Mutations in a minibinder against a clostridial DUF3343 domain-containing protein

The target was a DUF3343 domain-containing protein from Clostridia.

Target sequence: MNEMYIISFNSTHQAIKCDKLFGKNEMDYTVLPTPREITQSCGMSIAFAIEDIDNIKEIINQNQIEYKGIYKIYKQDGKKQVEEIN

Starting binder sequence: DAEELLELLLRIIREAFNIFYDEDEDPEDRIEVAEDYFEFIFRQLERLMEDEDVDEEEVRRYYALFRSAYRDFSDLREEFEREYLQ

Predicted structure:
Amino acid sequence: MNEMYIISFNSTHQAIKCDKLFGKNEMDYTVLPTPREITQSCGMSIAFAIEDIDNIKEIINQNQIEYKGIYKIYKQDGKKQVEEIN
Amino acid sequence: DAEELLELLLRIIREAFNIFYDEDEDPEDRIEVAEDYFEFIFRQLERLMEDEDVDEEEVRRYYALFRSAYRDFSDLREEFEREYLQ
């Protein structure tokens, strides 16, 4: 199944801070508006490779980054599903 | 920092075009998501223009660039809708 992993933020400030840190670590990631399936309010998110999840969590903790949550988005029977992963 | 946000918005424009050309997805969904990306971008620009500490001339330059990108996207969308949805 095709799947996407994203970390979502409550503010653009936190998203920008995280973008700079992920860039310095030469990670493969994409910045995007938070998908509507996660929140109806405008927000910013970063899509990342699942292999980096432990590195991401370490960066978040070390830098005290405030975030909304980490999510897995995938299709099941043609419908998008959202699963929070902690 | 306004400059950091503006540069990040440029990367989101690139993703809007990537989504529009993602042939693995439903055409109507691709158009809707790409439109959401541009709506997010212009909302962020409006917020920046209201900020008293922002270099207004720099923001206006980015605004013109984003409007040009949206015009290009709109032309592509209209051509696609003529060929596929008619």

Nothing was measured experimentally; all structures and effects on binding were computational predictions.

1. Variant p.Arg43Ile + p.Gln44Arg was predicted to be strongly deleterious relative to the starting design, which remained the incumbent. In the binder's second helix, Arg43 had rested against target Cys42, and Gln44 had grazed target Thr12. The variant could not be placed reliably on the target. Shifting the positive charge along the helix and introducing a branched side chain may have disturbed the fit, but the two effects were not separated.

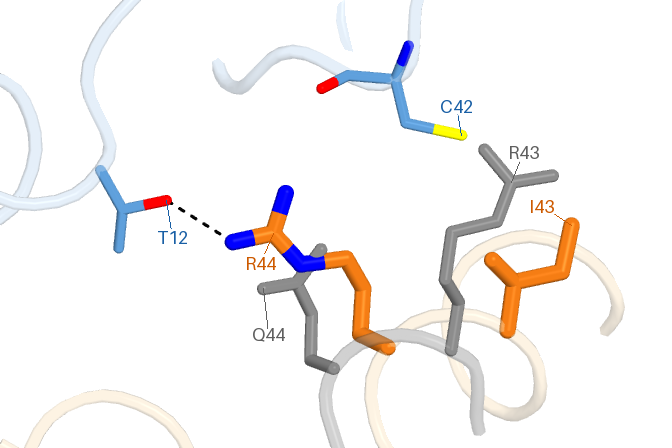
Binder mutations p.Arg43Ile + p.Gln44Arg near target Thr12 and Cys42, with old side chains in gray, new ones in orange and target residues in blue. Here and below, any dashes link polar atoms that lie close in one sampled model; the description keeps to bonds found in a majority of the models.

2. With p.Glu4Ser + p.Glu25Asp + p.Asp36Glu, the modelled interaction got much weaker, and the incumbent stayed. Each original residue had formed a salt bridge: Glu4 in the first helix with target Lys20, Glu25 in the loop with target Lys75, and Asp36 in the second helix with target Arg36. Glu4 had also lain against target Ile16. No dependable complex emerged. Serine removed a charge and the other mutations changed the reach of an acid, so any of them could have contributed.

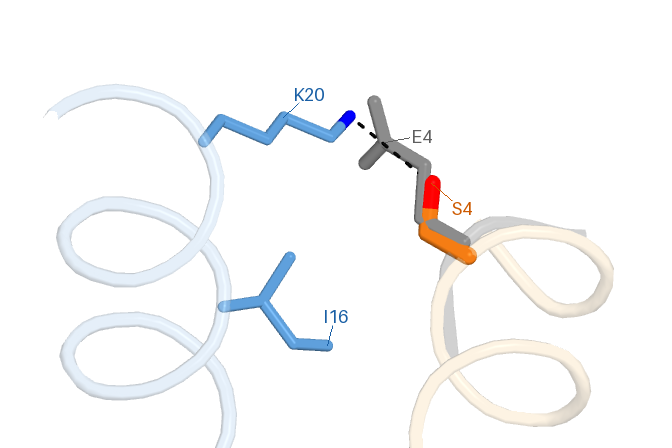
Binder mutation p.Glu4Ser with target Ile16 and Lys20.

3. Variant p.Glu4Asp + p.Arg47Leu was predicted to strengthen binding and became the incumbent. Although shorter than glutamate, Asp4 retained the contacts with target Ile16 and Lys20, including the salt bridge. Position 47, in the second helix, made no consistent contact with the target as either arginine or leucine. The contacts therefore did not explain the gain.

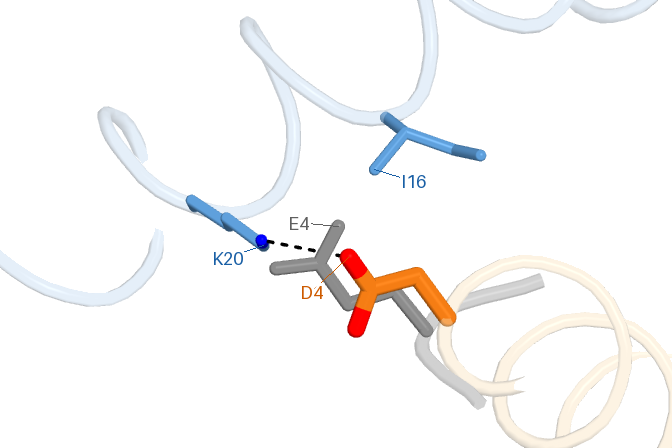
Binder mutation p.Glu4Asp beside target Ile16 and Lys20.

4. The pair p.Leu5Pro + p.Asp24Tyr was expected to reduce affinity sharply and was discarded. Binder Leu5 had leaned against target Ile16, while Asp24 in the loop had only brushed target Met1. The variant's position on the target was uncertain. Proline lacks a backbone amide hydrogen and may have distorted the first helix while removing a hydrophobic contact, although the tyrosine could also have been responsible.

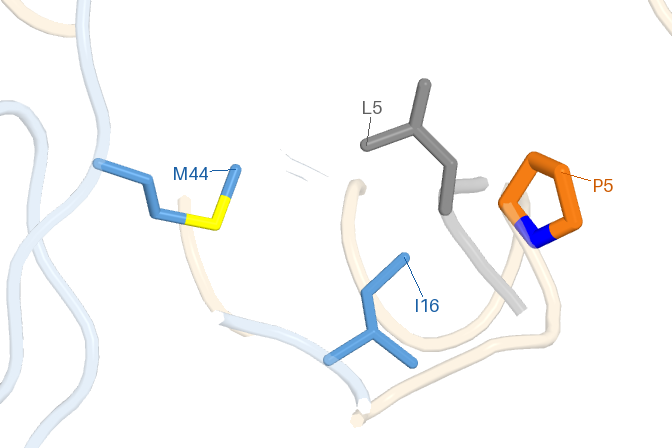
Binder mutation p.Leu5Pro near target Ile16 and Met44, with the variant laid onto the earlier design's pose.

5. Variant p.Leu10Arg + p.Phe20Ile was predicted to be neutral, leaving the incumbent in place. Both positions lay in the binder's first helix, and neither engaged the target consistently before or after mutation. That probably explained why a new charge and the loss of an aromatic ring were tolerated together.

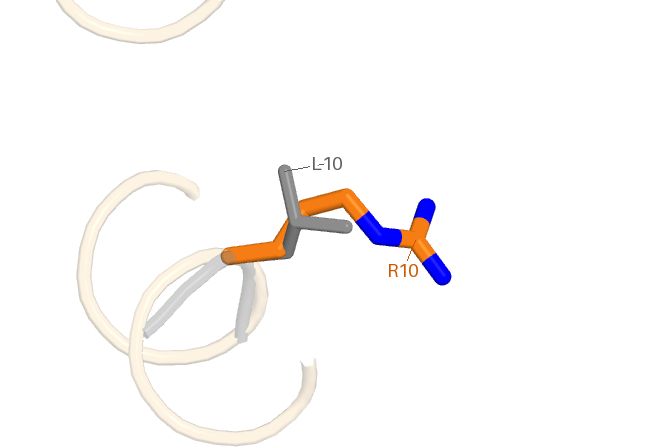
Binder mutation p.Leu10Arg, with no target residue close enough to be drawn.

6. The modelled interaction got weaker with p.Glu15Ala + p.Asp36Gly + p.Tyr37Phe, which was not kept. In the first helix, Glu15 had lain against target Thr30, whereas alanine only skimmed target Thr30 and Val31. Gly36 lost the aspartate's salt bridge and packing with target Arg36, and glycine may also have loosened the second helix. Phe37 still met target Leu32 and Pro33, as tyrosine had. The lost contacts offered a plausible explanation, though a cost from removing the tyrosine hydroxyl could not be excluded.

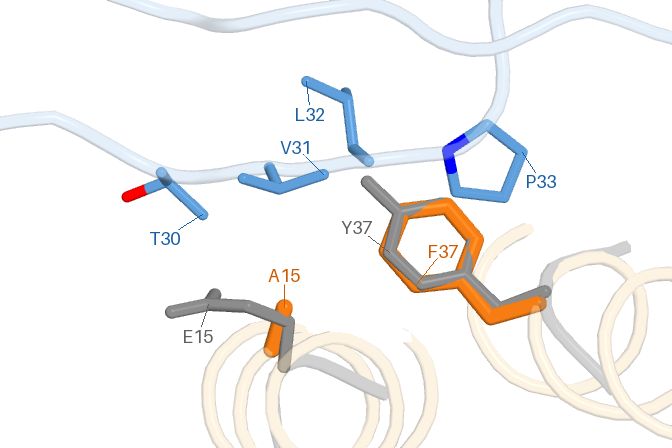
Binder mutations p.Glu15Ala + p.Tyr37Phe with target Thr30, Val31, Leu32 and Pro33.

7. Variant p.Phe40Ala + p.Gln44Asn was predicted to weaken binding greatly, so the incumbent stood. From the second helix, Phe40 had covered target Pro33, Cys42, Gly43 and Met44, while Gln44 had made only glancing contact with target Thr12 and Cys42. No trustworthy binding arrangement was obtained. Alanine could hardly fill the space left by an aromatic ring, making lost hydrophobic packing the likelier cause, but it was not tested alone.

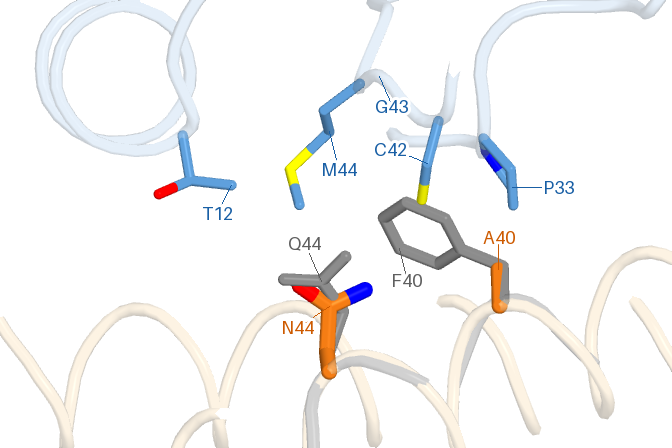
Binder mutations p.Phe40Ala + p.Gln44Asn, laid onto the earlier design's pose, with target Thr12, Pro33, Cys42, Gly43 and Met44.

8. A large reduction in affinity was expected for p.Leu5Arg + p.Leu8Val, and it was set aside. Both leucines of the first helix had touched target Ile16, and Leu8 had also reached target Asp19, Val31 and Met44. The variant did not settle into a reliable pose. Arginine brought a charge to a hydrophobic contact, and the smaller valine may have left a gap against this mostly nonpolar patch.

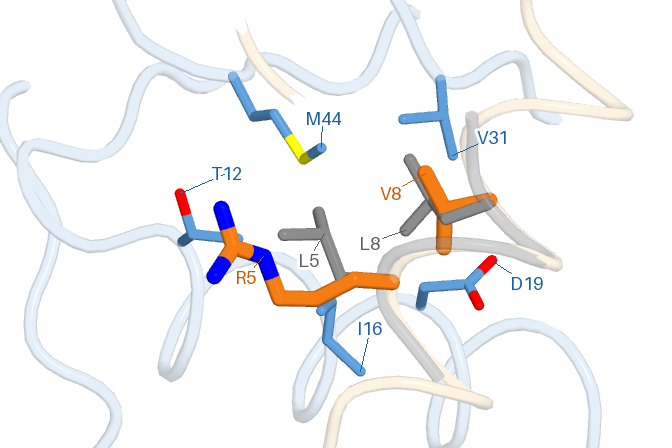
Binder mutations p.Leu5Arg + p.Leu8Val with target Thr12, Ile16, Asp19, Val31 and Met44.

9. Variant p.Leu8Ile + p.Ile31Val was predicted to be beneficial and replaced the incumbent. Ile8 kept the leucine's contacts with target Ile16, Asp19, Val31 and Met44, while nearby binder Ile12 exchanged target Val31 for Leu32. Binder position 31, in the second helix, had no lasting target contact in either form. Isoleucine branches like valine but retains leucine's bulk, so it may have filled the patch while subtly adjusting the packing. Neither mutation could be credited alone.

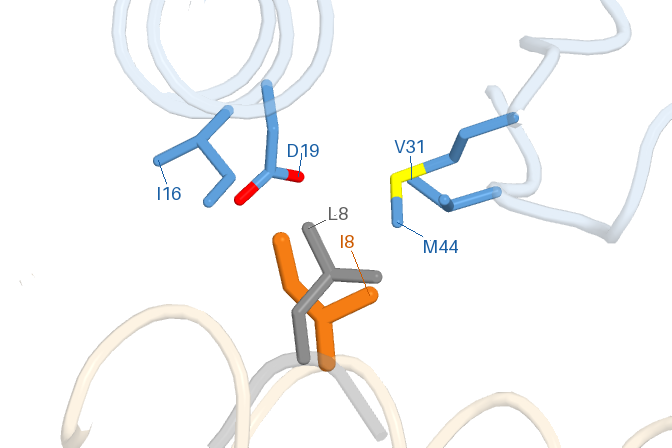
Binder mutation p.Leu8Ile among target Ile16, Asp19, Val31 and Met44.

10. The combination p.Asp4Glu + p.Asp24Trp + p.Asp26Ala was expected to enhance affinity and became the incumbent. Where binder Asp24 had merely grazed target Met1, tryptophan nestled against target Asn2, Glu3, Met4, Ile73, Lys75 and Lys80 and formed a backbone hydrogen bond with Lys75. Its broad ring plausibly suited the nonpolar side chains and lysine stems there. Ala26 gave up the aspartate's salt bridge to target Lys75, but binder Glu25 gained one to target Lys80. Glu4 kept the bridge to target Lys20 and recovered contact with Ile16, which Asp4 had by then lost, and binder Ile12 regained target Val31. The new loop packing seemed the likeliest source of the gain.

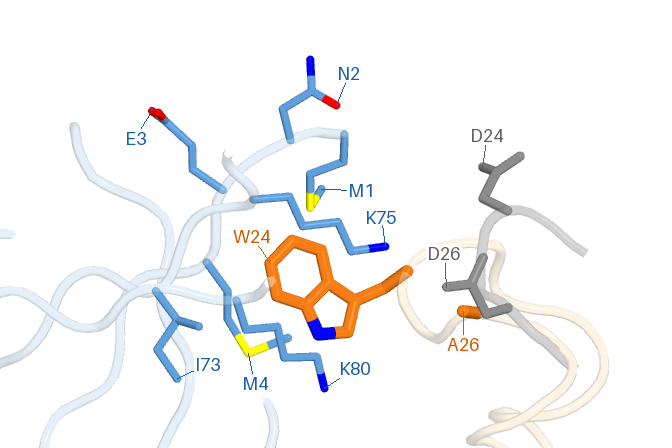
Binder mutations p.Asp24Trp + p.Asp26Ala, with the old binder laid onto the new pose, beside target Met1, Asn2, Glu3, Met4, Ile73, Lys75 and Lys80.

11. Variant p.Trp24Asp + p.Glu25Asn + p.Glu32Gln was predicted to be deleterious and was dropped. Asp24 retained only a faint contact with target Met1 in place of the tryptophan's packing and backbone hydrogen bond. Neutral Asn25 lost the salt bridge to target Lys80. In the second helix, Glu32 had packed and paired with target Arg36, which glutamine only brushed. A new bridge from binder Asp29 to target Lys75 apparently did not compensate.

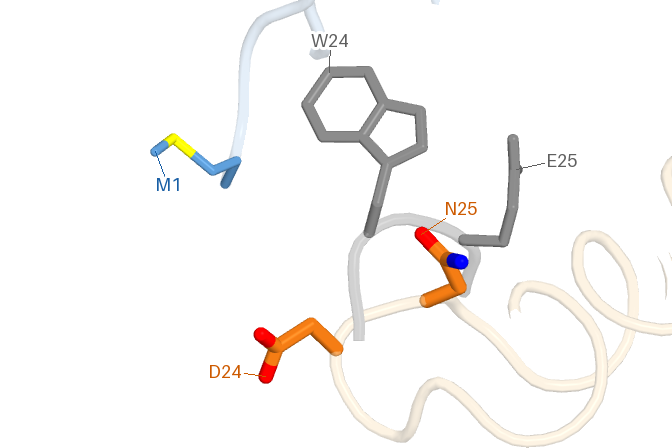
Binder mutations p.Trp24Asp + p.Glu25Asn near target Met1, with the old binder laid onto the new pose.

12. For p.Glu4Asp + p.Trp24Asp + p.Glu25Asn, the modelled interaction got weaker, and the incumbent was retained. Asp4 preserved the contacts with target Ile16 and Lys20, but the loop again lost the tryptophan's packing and the bridge to target Lys80. Binder Glu39 took over from Glu32 in pairing with target Arg36. Because that arginine still had a partner, the loop mutations were the more probable cause.

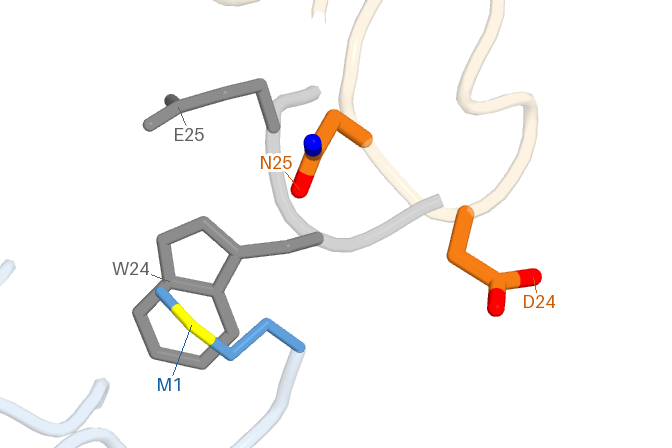
Binder mutations p.Trp24Asp + p.Glu25Asn and target Met1, with the old binder superimposed on the new pose.

13. Variant p.Trp24Asp + p.Glu32Gln was predicted to weaken binding and was not carried forward. Asp24 made only slight contact with target Lys75, and Gln32 lost the salt bridge to target Arg36. Binder Glu25, left intact, switched its bridge from target Lys80 to Lys75. Tryptophan removal was common to this variant and the previous two, suggesting that charge pairing in the loop could not replace the ring's packing, though the mutation was never isolated.

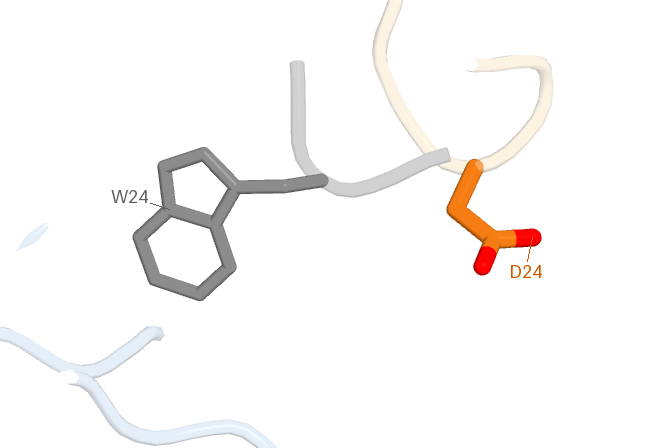
Binder mutation p.Trp24Asp, with the old binder laid onto the new pose and no target residue near enough to be drawn.

14. Affinity was expected to fall with p.Glu28Arg + p.Phe73Tyr + p.Leu76Glu, so the incumbent stayed. Binder position 28 in the second helix and positions 73 and 76 in the third had no stable target contacts before or after. Trp24 even gained contact with target Tyr74, so the contacts did not account for the decline. The added positive charge or poorer packing within the binder might have mattered.

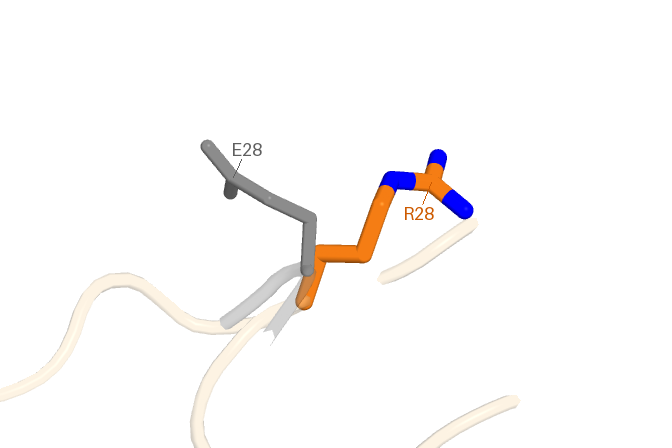
Binder mutation p.Glu28Arg, with no target residue within drawing range.

15. Variant p.Glu4Asp + p.Glu52Pro was predicted to be neutral and did not displace the incumbent. Asp4 lost contact with target Ile16 but held the salt bridge to Lys20, suggesting that the charge mattered more than side-chain length. Binder position 52 made no regular target contact as either residue, and its location in a loop probably helped it accommodate proline.

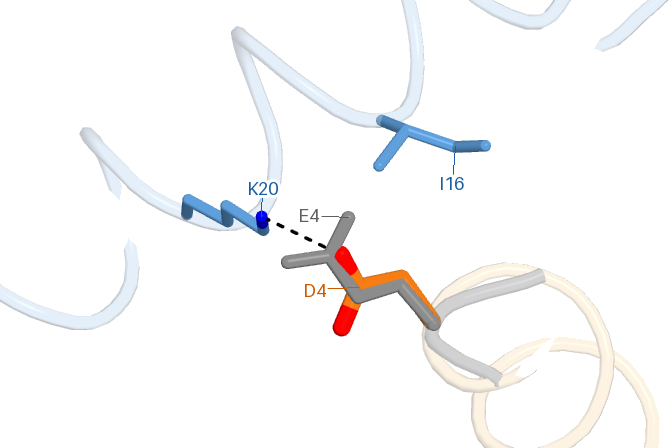
Binder mutation p.Glu4Asp next to target Ile16 and Lys20.

16. The pair p.Glu32Leu + p.Tyr37Phe was predicted to be strongly deleterious and was rejected. Binder Leu32 lost both the glutamate's packing and its salt bridge with target Arg36, while Phe37 retained the contacts with target Leu32 and Pro33. Losing the charge pair plausibly contributed. However, both variants containing Phe37 fared worse than their incumbents, so the tyrosine hydroxyl may have had a role that the contacts did not reveal.

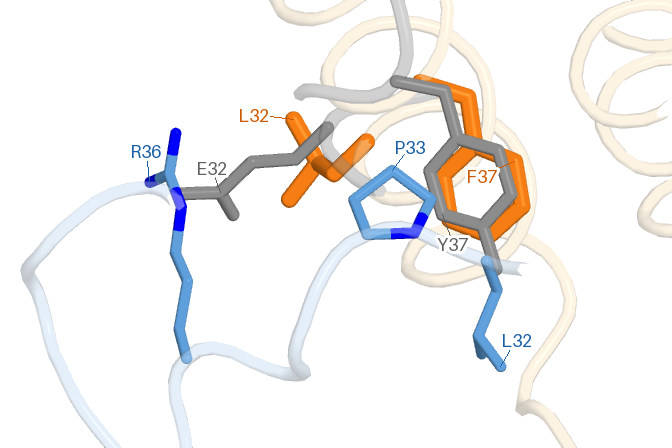
Binder mutations p.Glu32Leu + p.Tyr37Phe with target Leu32, Pro33 and Arg36.

The best design overall was variant 10, which had a confidently modelled interface and was predicted to bind far more strongly than the starting design. It carried p.Leu8Ile + p.Asp24Trp + p.Asp26Ala + p.Ile31Val + p.Arg47Leu, with position 4 restored to glutamate.

Final binder sequence: DAEELLEILLRIIREAFNIFYDEWEAPEDRVEVAEDYFEFIFRQLELLMEDEDVDEEEVRRYYALFRSAYRDFSDLREEFEREYLQ

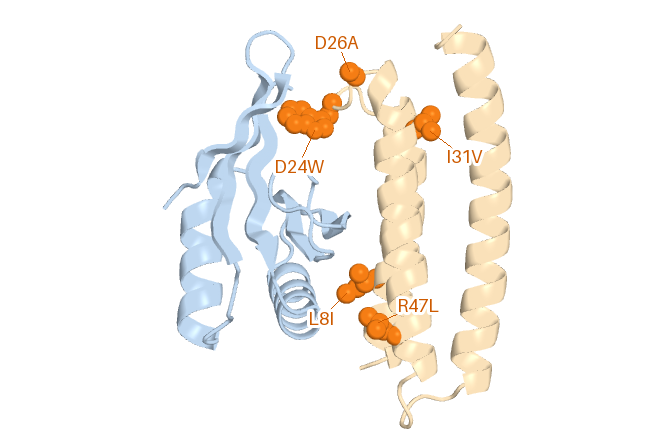
The final complex, with the target in pale blue, the binder in pale orange and side chains that differ from the start as orange spheres.

The predictions favored a hydrophobic center built from the binder's first two helices. Leu5, Ile8 and Ile12 together covered target Ile16, Val31, Leu32, Pro33 and Met44, while aromatic Tyr37 met target Leu32 and Pro33, and Phe40 met target Pro33, Gly43 and Met44. In the loop, they favored tryptophan at position 24, set against the target's N-terminal residues, Ile73, Lys75 and Lys80.

Around this center, the predictions favored complementary charges: either acid at binder position 4 for target Lys20, Glu25 for target Lys80, and Glu32 and Asp36 for target Arg36. Binder Arg11, never mutated, paired with target Asp19, and Glu15 lay against target Thr30.

Since mutations always came in groups, the cautions were inferences. The predictions argued against proline or arginine at binder position 5, smaller side chains at 8, 24 or 40, neutralizing the interfacial acids, removing the hydroxyl of Tyr37, and replacing Arg43 and Gln44 together.